Mutating a nanobody against a cyanobacterial acyl carrier protein

The target is an acyl carrier protein from Cyanophyceae: MSNQPLTTLEKSTITSEIVSLILANVRDIAEEQDIEISDNLDENTPLFGKHGLFDSLGLVSLVVAVEEAIADKYGVTVSLADEKAMSQKHSPYRNISSLAEYASSLIPTET

The starting nanobody, numbered sequentially along its chain: QVQLQESGGGLVQAGGSLRLSCAASGNSDDLDNIGWYRQAPGKEREFVAAIFEDGFTLYADSVKGRFTISRDNAKNTVYLQMNSLKPEDTAVYYCASGGLEYWGQGTQVTVSS

This is the structural model for those sequences.
Amino acid sequence: MSNQPLTTLEKSTITSEIVSLILANVRDIAEEQDIEISDNLDENTPLFGKHGLFDSLGLVSLVVAVEEAIADKYGVTVSLADEKAMSQKHSPYRNISSLAEYASSLIPTET
Amino acid sequence: QVQLQESGGGLVQAGGSLRLSCAASGNSDDLDNIGWYRQAPGKEREFVAAIFEDGFTLYADSVKGRFTISRDNAKNTVYLQMNSLKPEDTAVYYCASGGLEYWGQGTQVTVSS
Repeated sequence: MSNQPLTTLEKSTITSEIVSLILANVRDIAEEQDIEISDNLDENTPLFGKHGLFDSLGLVSLVVAVEEAIADKYGVTVSLADEKAMSQKHSPYRNISSLAEYASSLIPTET
Repeated sequence: QVQLQESGGGLVQAGGSLRLSCAASGNSDDLDNIGWYRQAPGKEREFVAAIFEDGFTLYADSVKGRFTISRDNAKNTVYLQMNSLKPEDTAVYYCASGGLEYWGQGTQVTVSS
């Protein structure tokens, strides 16, 4: 048996994990909605707006899926499309990276 | 720096409509998100609706289906179309920039029964 010390996740590590969760859900929802996605899908991929992958229904579907994935992985309930999200200076929904950064900011990081 | 100016308030009968305007000027980085808030006498200010530059919107449950927020980025102006107005919608309506850092002076909406 190995005795490894408990490690504390850094915020940047949590953000990277959430990027992966979002990427997986983007692929699932795009498949469901017959949206063709590029092989170059990455954290800079726009989600909503002029060049975004999704309309409003698709974005809401993604947000709900990501909220559920965060609850499963981190044991916390977050809301990614509420008054707080809409009062941000810049849109959390611009691209995958901005959604991941916003979601990460809502996850407690106790050591 | 951002300046916000509301207009379009007034007195209207229940069931009527009003269209509010929020004219914004200043640094474009501060104008990505613009929202409407309202405050009735003796109550806390509450969220009504918001819109980002990319067109994504959110509404409070109390106004969903009756109010429509829209945006003309060329004019830096955000609109709130208020339909099927109720006496409970009576309030001072404010527009605010993202981060809630900049606020207009407010416009009174009064809905009489």

All structures and effects on binding here are computed predictions, not measurements.

The first variant combines F52N, G99K and L100I. In CDR2, Phe52 rests against the target's Met86 and His90 through Tyr93; in CDR3, Gly99 and Leu100 meet the target's Ser87 by a backbone hydrogen bond and packing, respectively. Predicted affinity falls, and the starting sequence remains the working design. No reliable pose emerges, perhaps because asparagine cannot replace the ring's broad nonpolar surface.

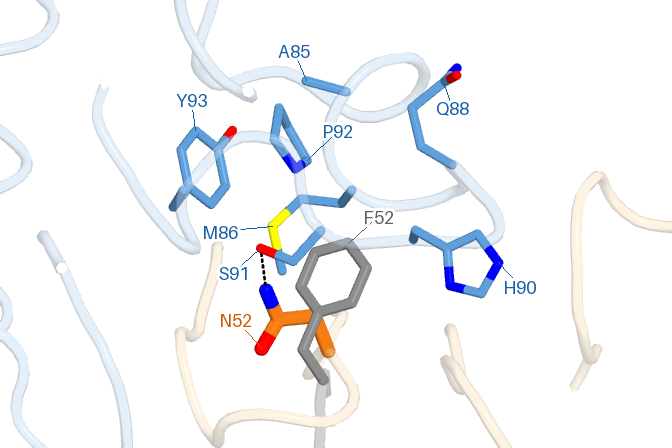
F52N near target Met86, His90 and Tyr93, with the old side chain gray, the new one orange and target residues blue. Here and below, any dashes link polar atoms that lie close in one sampled model; the discussion ignores those that don't recur across predictions.

F52L and G99W change the same ring and glycine. This variant is predicted to bind much more weakly, and its placement is uncertain. Tryptophan may crowd the close approach between backbones that glycine allows.

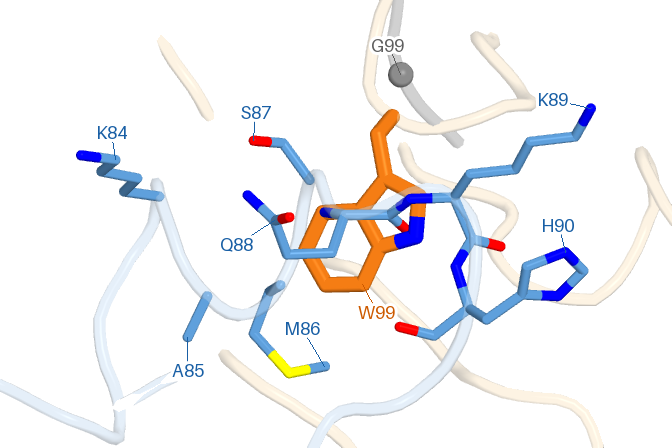
G99W on the earlier pose, beside target Met86, Ser87 and Gln88.

Next, F52L is paired with N33D in CDR1, where Asn33 hydrogen-bonds to the target backbone at Met86 and Gln88. The predicted effect is strongly negative, with no dependable pose. Aspartate cannot donate hydrogen bonds to backbone carbonyls, though the missing ring could matter as much.

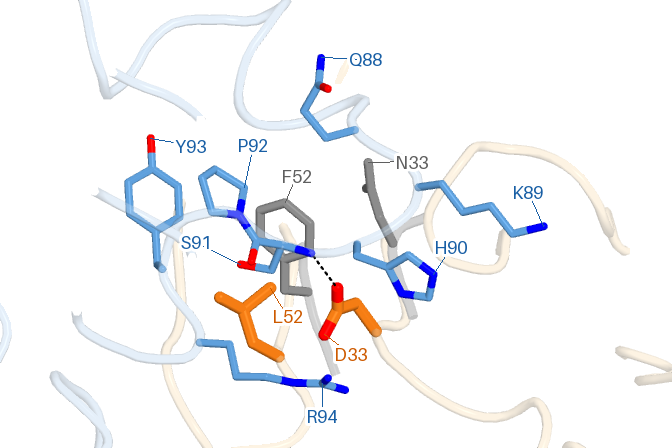
F52L and N33D near target Gln88 through Arg94.

F52W comes with L58M, replacing a CDR2 leucine that lies against the target's Asp82 and Met86. Predicted affinity is about unchanged, so the working design stays. Trp52 covers target Ala85, Met86, His90 and Ser91 and hydrogen-bonds to Gln88's backbone, while Met58 touches Ala81 and Met86. Losses elsewhere, including binder Ala50 and Phe56 leaving Met86, may offset the gains.

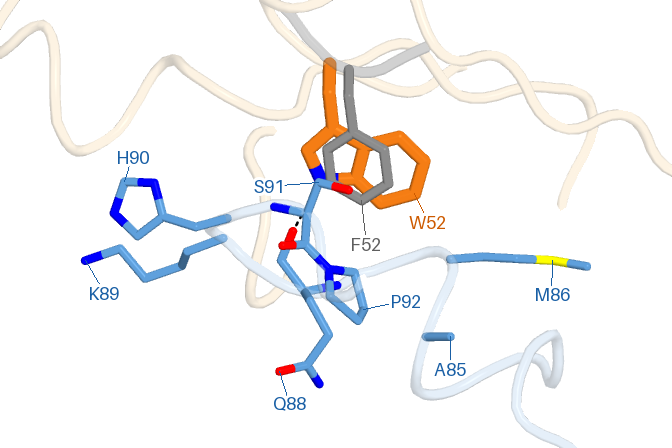
F52W beside target Ala85, Met86, Gln88 and His90.

G55W and L58N alter a CDR2 glycine that grazes the target's Phe48, along with that same leucine. The result is a far poorer predicted binder that the model cannot place reliably. Tryptophan could strain the loop, and asparagine gives up nonpolar surface.

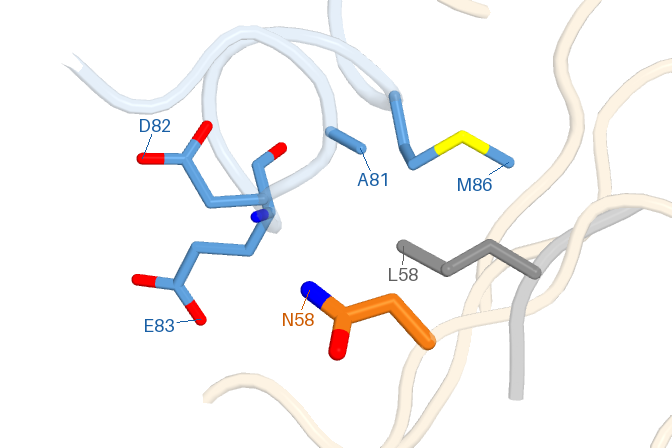
L58N near target Ala81, Asp82, Glu83 and Met86.

D32Y, N33E and A50F follow. Asp32 hydrogen-bonds to the target's His90 and Ser91 and forms a salt bridge with Arg94; Asn33 holds the target backbone, and Ala50 touches Met86. Predicted affinity decreases sharply, leaving no trustworthy pose. All three side chains grow, so crowding is plausible.

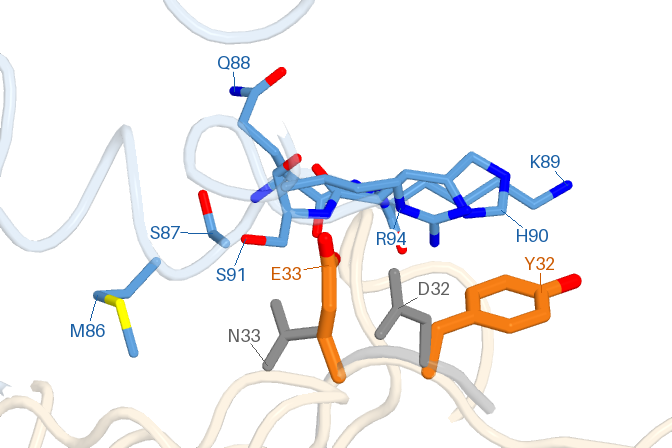
N33E and D32Y on the earlier pose, near target Gln88, His90 and Arg94.

N33V and G99K change two backbone-binding residues, while F56Q replaces a CDR2 ring set against the target's Phe48, Leu59, Met86 and Tyr93. The variant is predicted to bind far more weakly, with its position unresolved. Valine's side chain cannot hydrogen-bond, and glutamine probably suits that hydrophobic patch poorly.

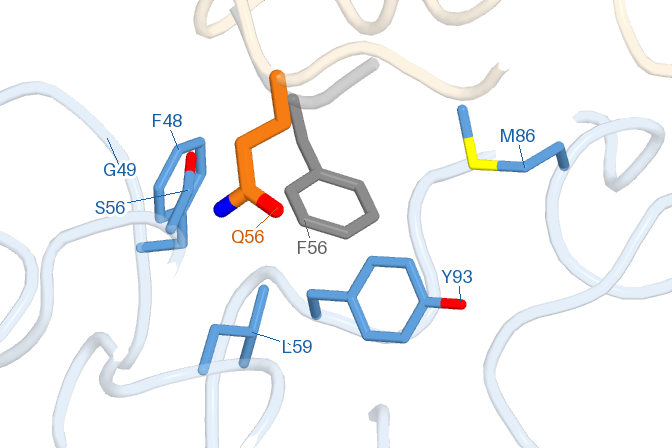
F56Q on the earlier pose, near target Phe48, Leu59, Met86 and Tyr93.

N33R and L100H revisit the residues facing the target's Met86, Gln88 and Ser87. Predicted affinity rises, making this the working design. The pose shifts: Arg33 hydrogen-bonds to the target backbone at Ala85 and Gln88 and leans on Met86 and Ser91, while His100 stays against Ser87. Binder Asp54 and Gly99 gain hydrogen bonds as Asp30 and Asp32 lose polar contacts. Arginine's reach may help, but neither mutation is tested alone.

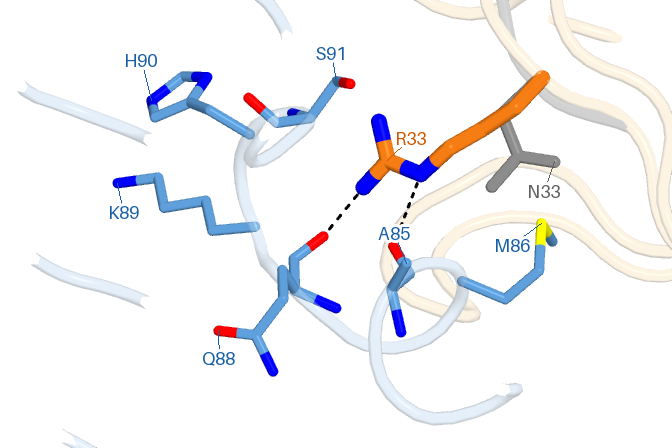
N33R near target Ala85, Met86 and Gln88, with the old binder laid onto the new pose.

D32L, D54E and T57E come next. Asp32 now only brushes the target's Ser91 and Arg94, Asp54 in CDR2 contacts Phe48, Gly49 and Ser56, and Thr57 has no lasting partner. The predicted effect is positive, and all three are carried forward. Glu54 lies against target Phe48, Tyr93 and Arg94, hydrogen-bonding to Ser91 and Arg94's backbone. Its extra length is a plausible cause, since Leu32 and Glu57 make no steady contact.

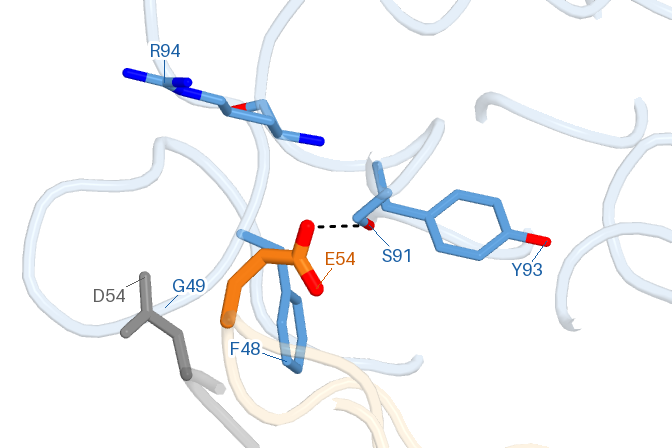
D54E near target Phe48, Ser91, Tyr93 and Arg94, with the old binder laid onto the new pose.

R33V, F52D and F56Q replace the arginine, now bonded to the target backbone at Ala85, Met86, Gln88 and Lys89, and both rings that meet target Tyr93. Predicted affinity falls steeply, and no credible pose remains. Losing backbone bonds and aromatic packing together probably costs too much.

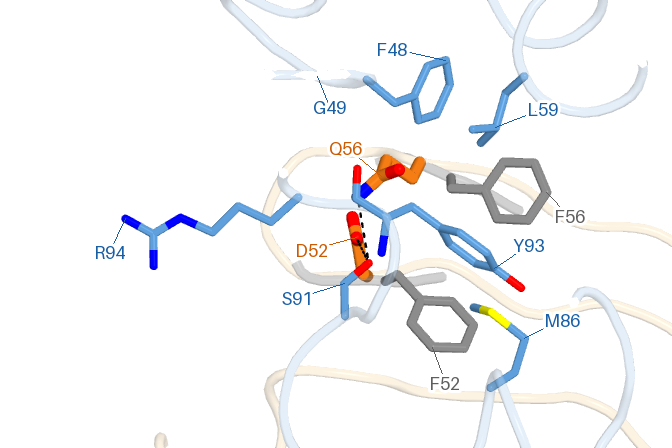
F56Q and F52D near target Phe48, Leu59, Met86 and Tyr93.

R33N restores the asparagine, while L58F enlarges the leucine now against the target's Ala81 and Asp82. This is a much poorer predicted binder. Asn33 touches target Ser91 without the arginine's backbone bonds, and Phe58 keeps leucine's partners. The larger ring might keep the binder from seating well, though the contacts do not establish that.

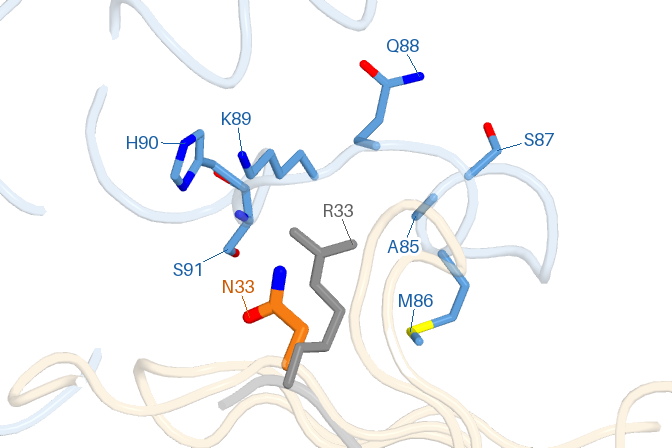
R33N beside target Ala85 through Ser91.

F52M and E54I replace the ring on the target's Ala85, Met86, Pro92 and Tyr93 and the glutamate bonded to Ser91 and Arg94. The predicted effect is large and negative. Met52 keeps only Ala85 and Met86, Ile54 moves against target Leu59 and Tyr93, and binder Phe56 loses Phe48 and Leu59. Nonpolar character alone seems insufficient here.

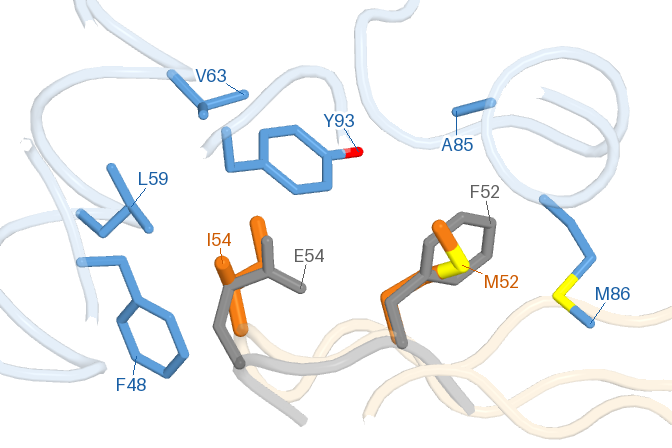
E54I and F52M near target Phe48, Leu59, Met86 and Tyr93, with the old binder laid onto the new pose.

Another variant gives up the backbone-binding arginine through R33N and adds I34M, at a CDR1 residue that skims the target's Met86. It is predicted to bind more tightly and becomes the working design. Asn33 now hydrogen-bonds to the target backbone at Gln88 and Lys89, while binder Leu32 gains His90 and Glu53 bonds to Ser91's backbone. Met34 still hardly touches the target, so any benefit is probably indirect. R33N evidently depends on the mutations accompanying it.

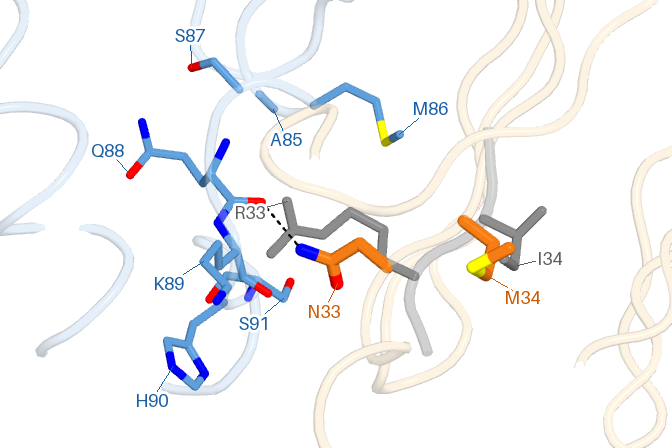
R33N and I34M near target Met86, Gln88, Lys89 and Ser91.

E54L and E101I remove two glutamates, one hydrogen-bonded to the target's Ser91 and the other, in CDR3, salt-bridged to Lys89. Predicted affinity decreases greatly. Leu54 and Ile101 merely rest against target Arg94 and Lys89, suggesting that packing cannot replace the polar bonds.

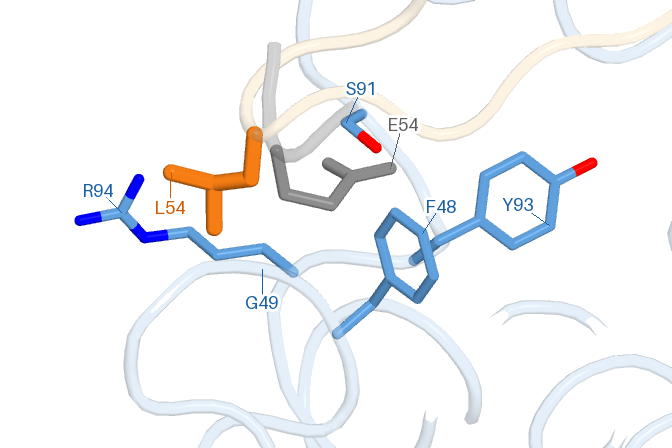
E54L near target Phe48, Ser91, Tyr93 and Arg94.

N33Y and G98N change the backbone-binding asparagine and a CDR3 glycine lightly touching the target's Met86, Gln88 and Lys89. The variant is predicted to bind much more weakly. In a different pose, Tyr33 lies on target Met86 without backbone bonds, and Asn98 has no stable contact. Either may be too bulky for the earlier arrangement.

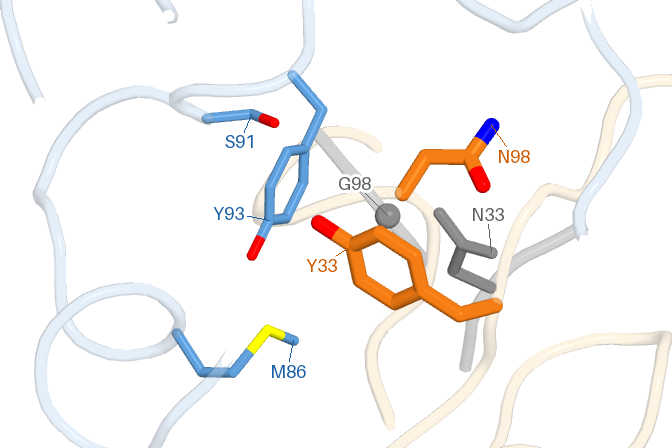
N33Y and G98N near target Met86, Ser91 and Tyr93, with the old binder laid onto the new pose.

F52V, E53Q and G99F alter the central ring, the glutamate on the target's Ser91, and the glycine now bonded to the Met86 and Gln88 backbone. Predicted affinity falls a long way, with no convincing pose. Shrinking the ring and enlarging the glycine could each spoil the fit.

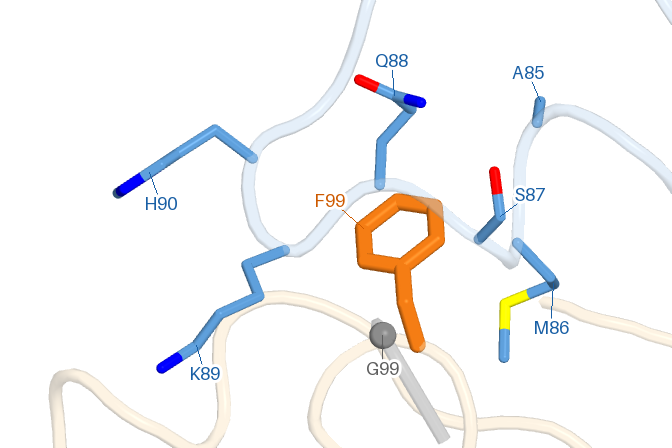
G99F on the earlier pose, beside target Met86, Ser87 and Gln88.

E54V and L58H replace the glutamate at the target's Phe48, Ser91 and Tyr93 and the leucine at Ala81 and Asp82. The predicted effect is strongly negative, and the pose is uncertain. Valine cannot supply glutamate's hydrogen bond, though histidine may also fit badly.

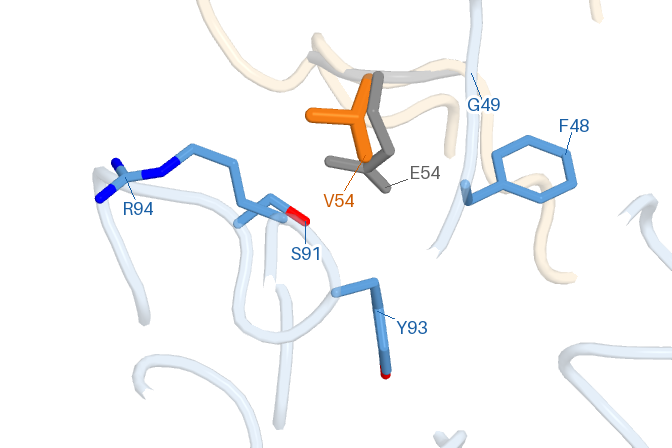
E54V near target Phe48, Ser91 and Tyr93.

The best design overall carries D32L, I34M, D54E, T57E and L100H, with Asn33 restored. It is a far better predicted binder than the start, with a confidently modelled interface: QVQLQESGGGLVQAGGSLRLSCAASGNSDDLLNMGWYRQAPGKEREFVAAIFEEGFELYADSVKGRFTISRDNAKNTVYLQMNSLKPEDTAVYYCASGGHEYWGQGTQVTVSS

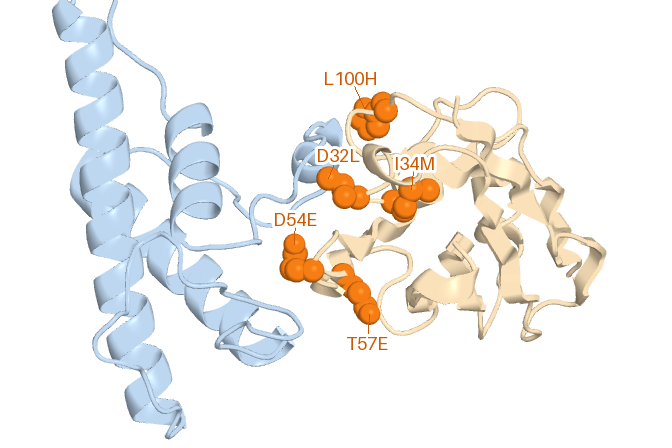
The final complex, with the target pale blue, the binder pale orange and side chains that differ from the start as orange spheres.

The predictions favor aromatic rings at binder positions 52 and 56, covering the target's Met86, Pro92 and Tyr93 and its Phe48, Leu59 and Val60, respectively. They favor a hydrogen-bond donor at 33, asparagine or arginine depending on context, and glycine at 99, both addressing the target backbone around Gln88. Glutamate suits 54, near target Ser91, and 101, opposite Lys89, while leucine suits 58, against Ala81 and Asp82.

The predictions disfavor nonaromatic residues at 52 or 56, hydrophobic ones at 54, acidic ones at 33, rings or polar groups at 58, and bulk at 99. Since every variant changes several residues, these preferences remain inferences from combinations.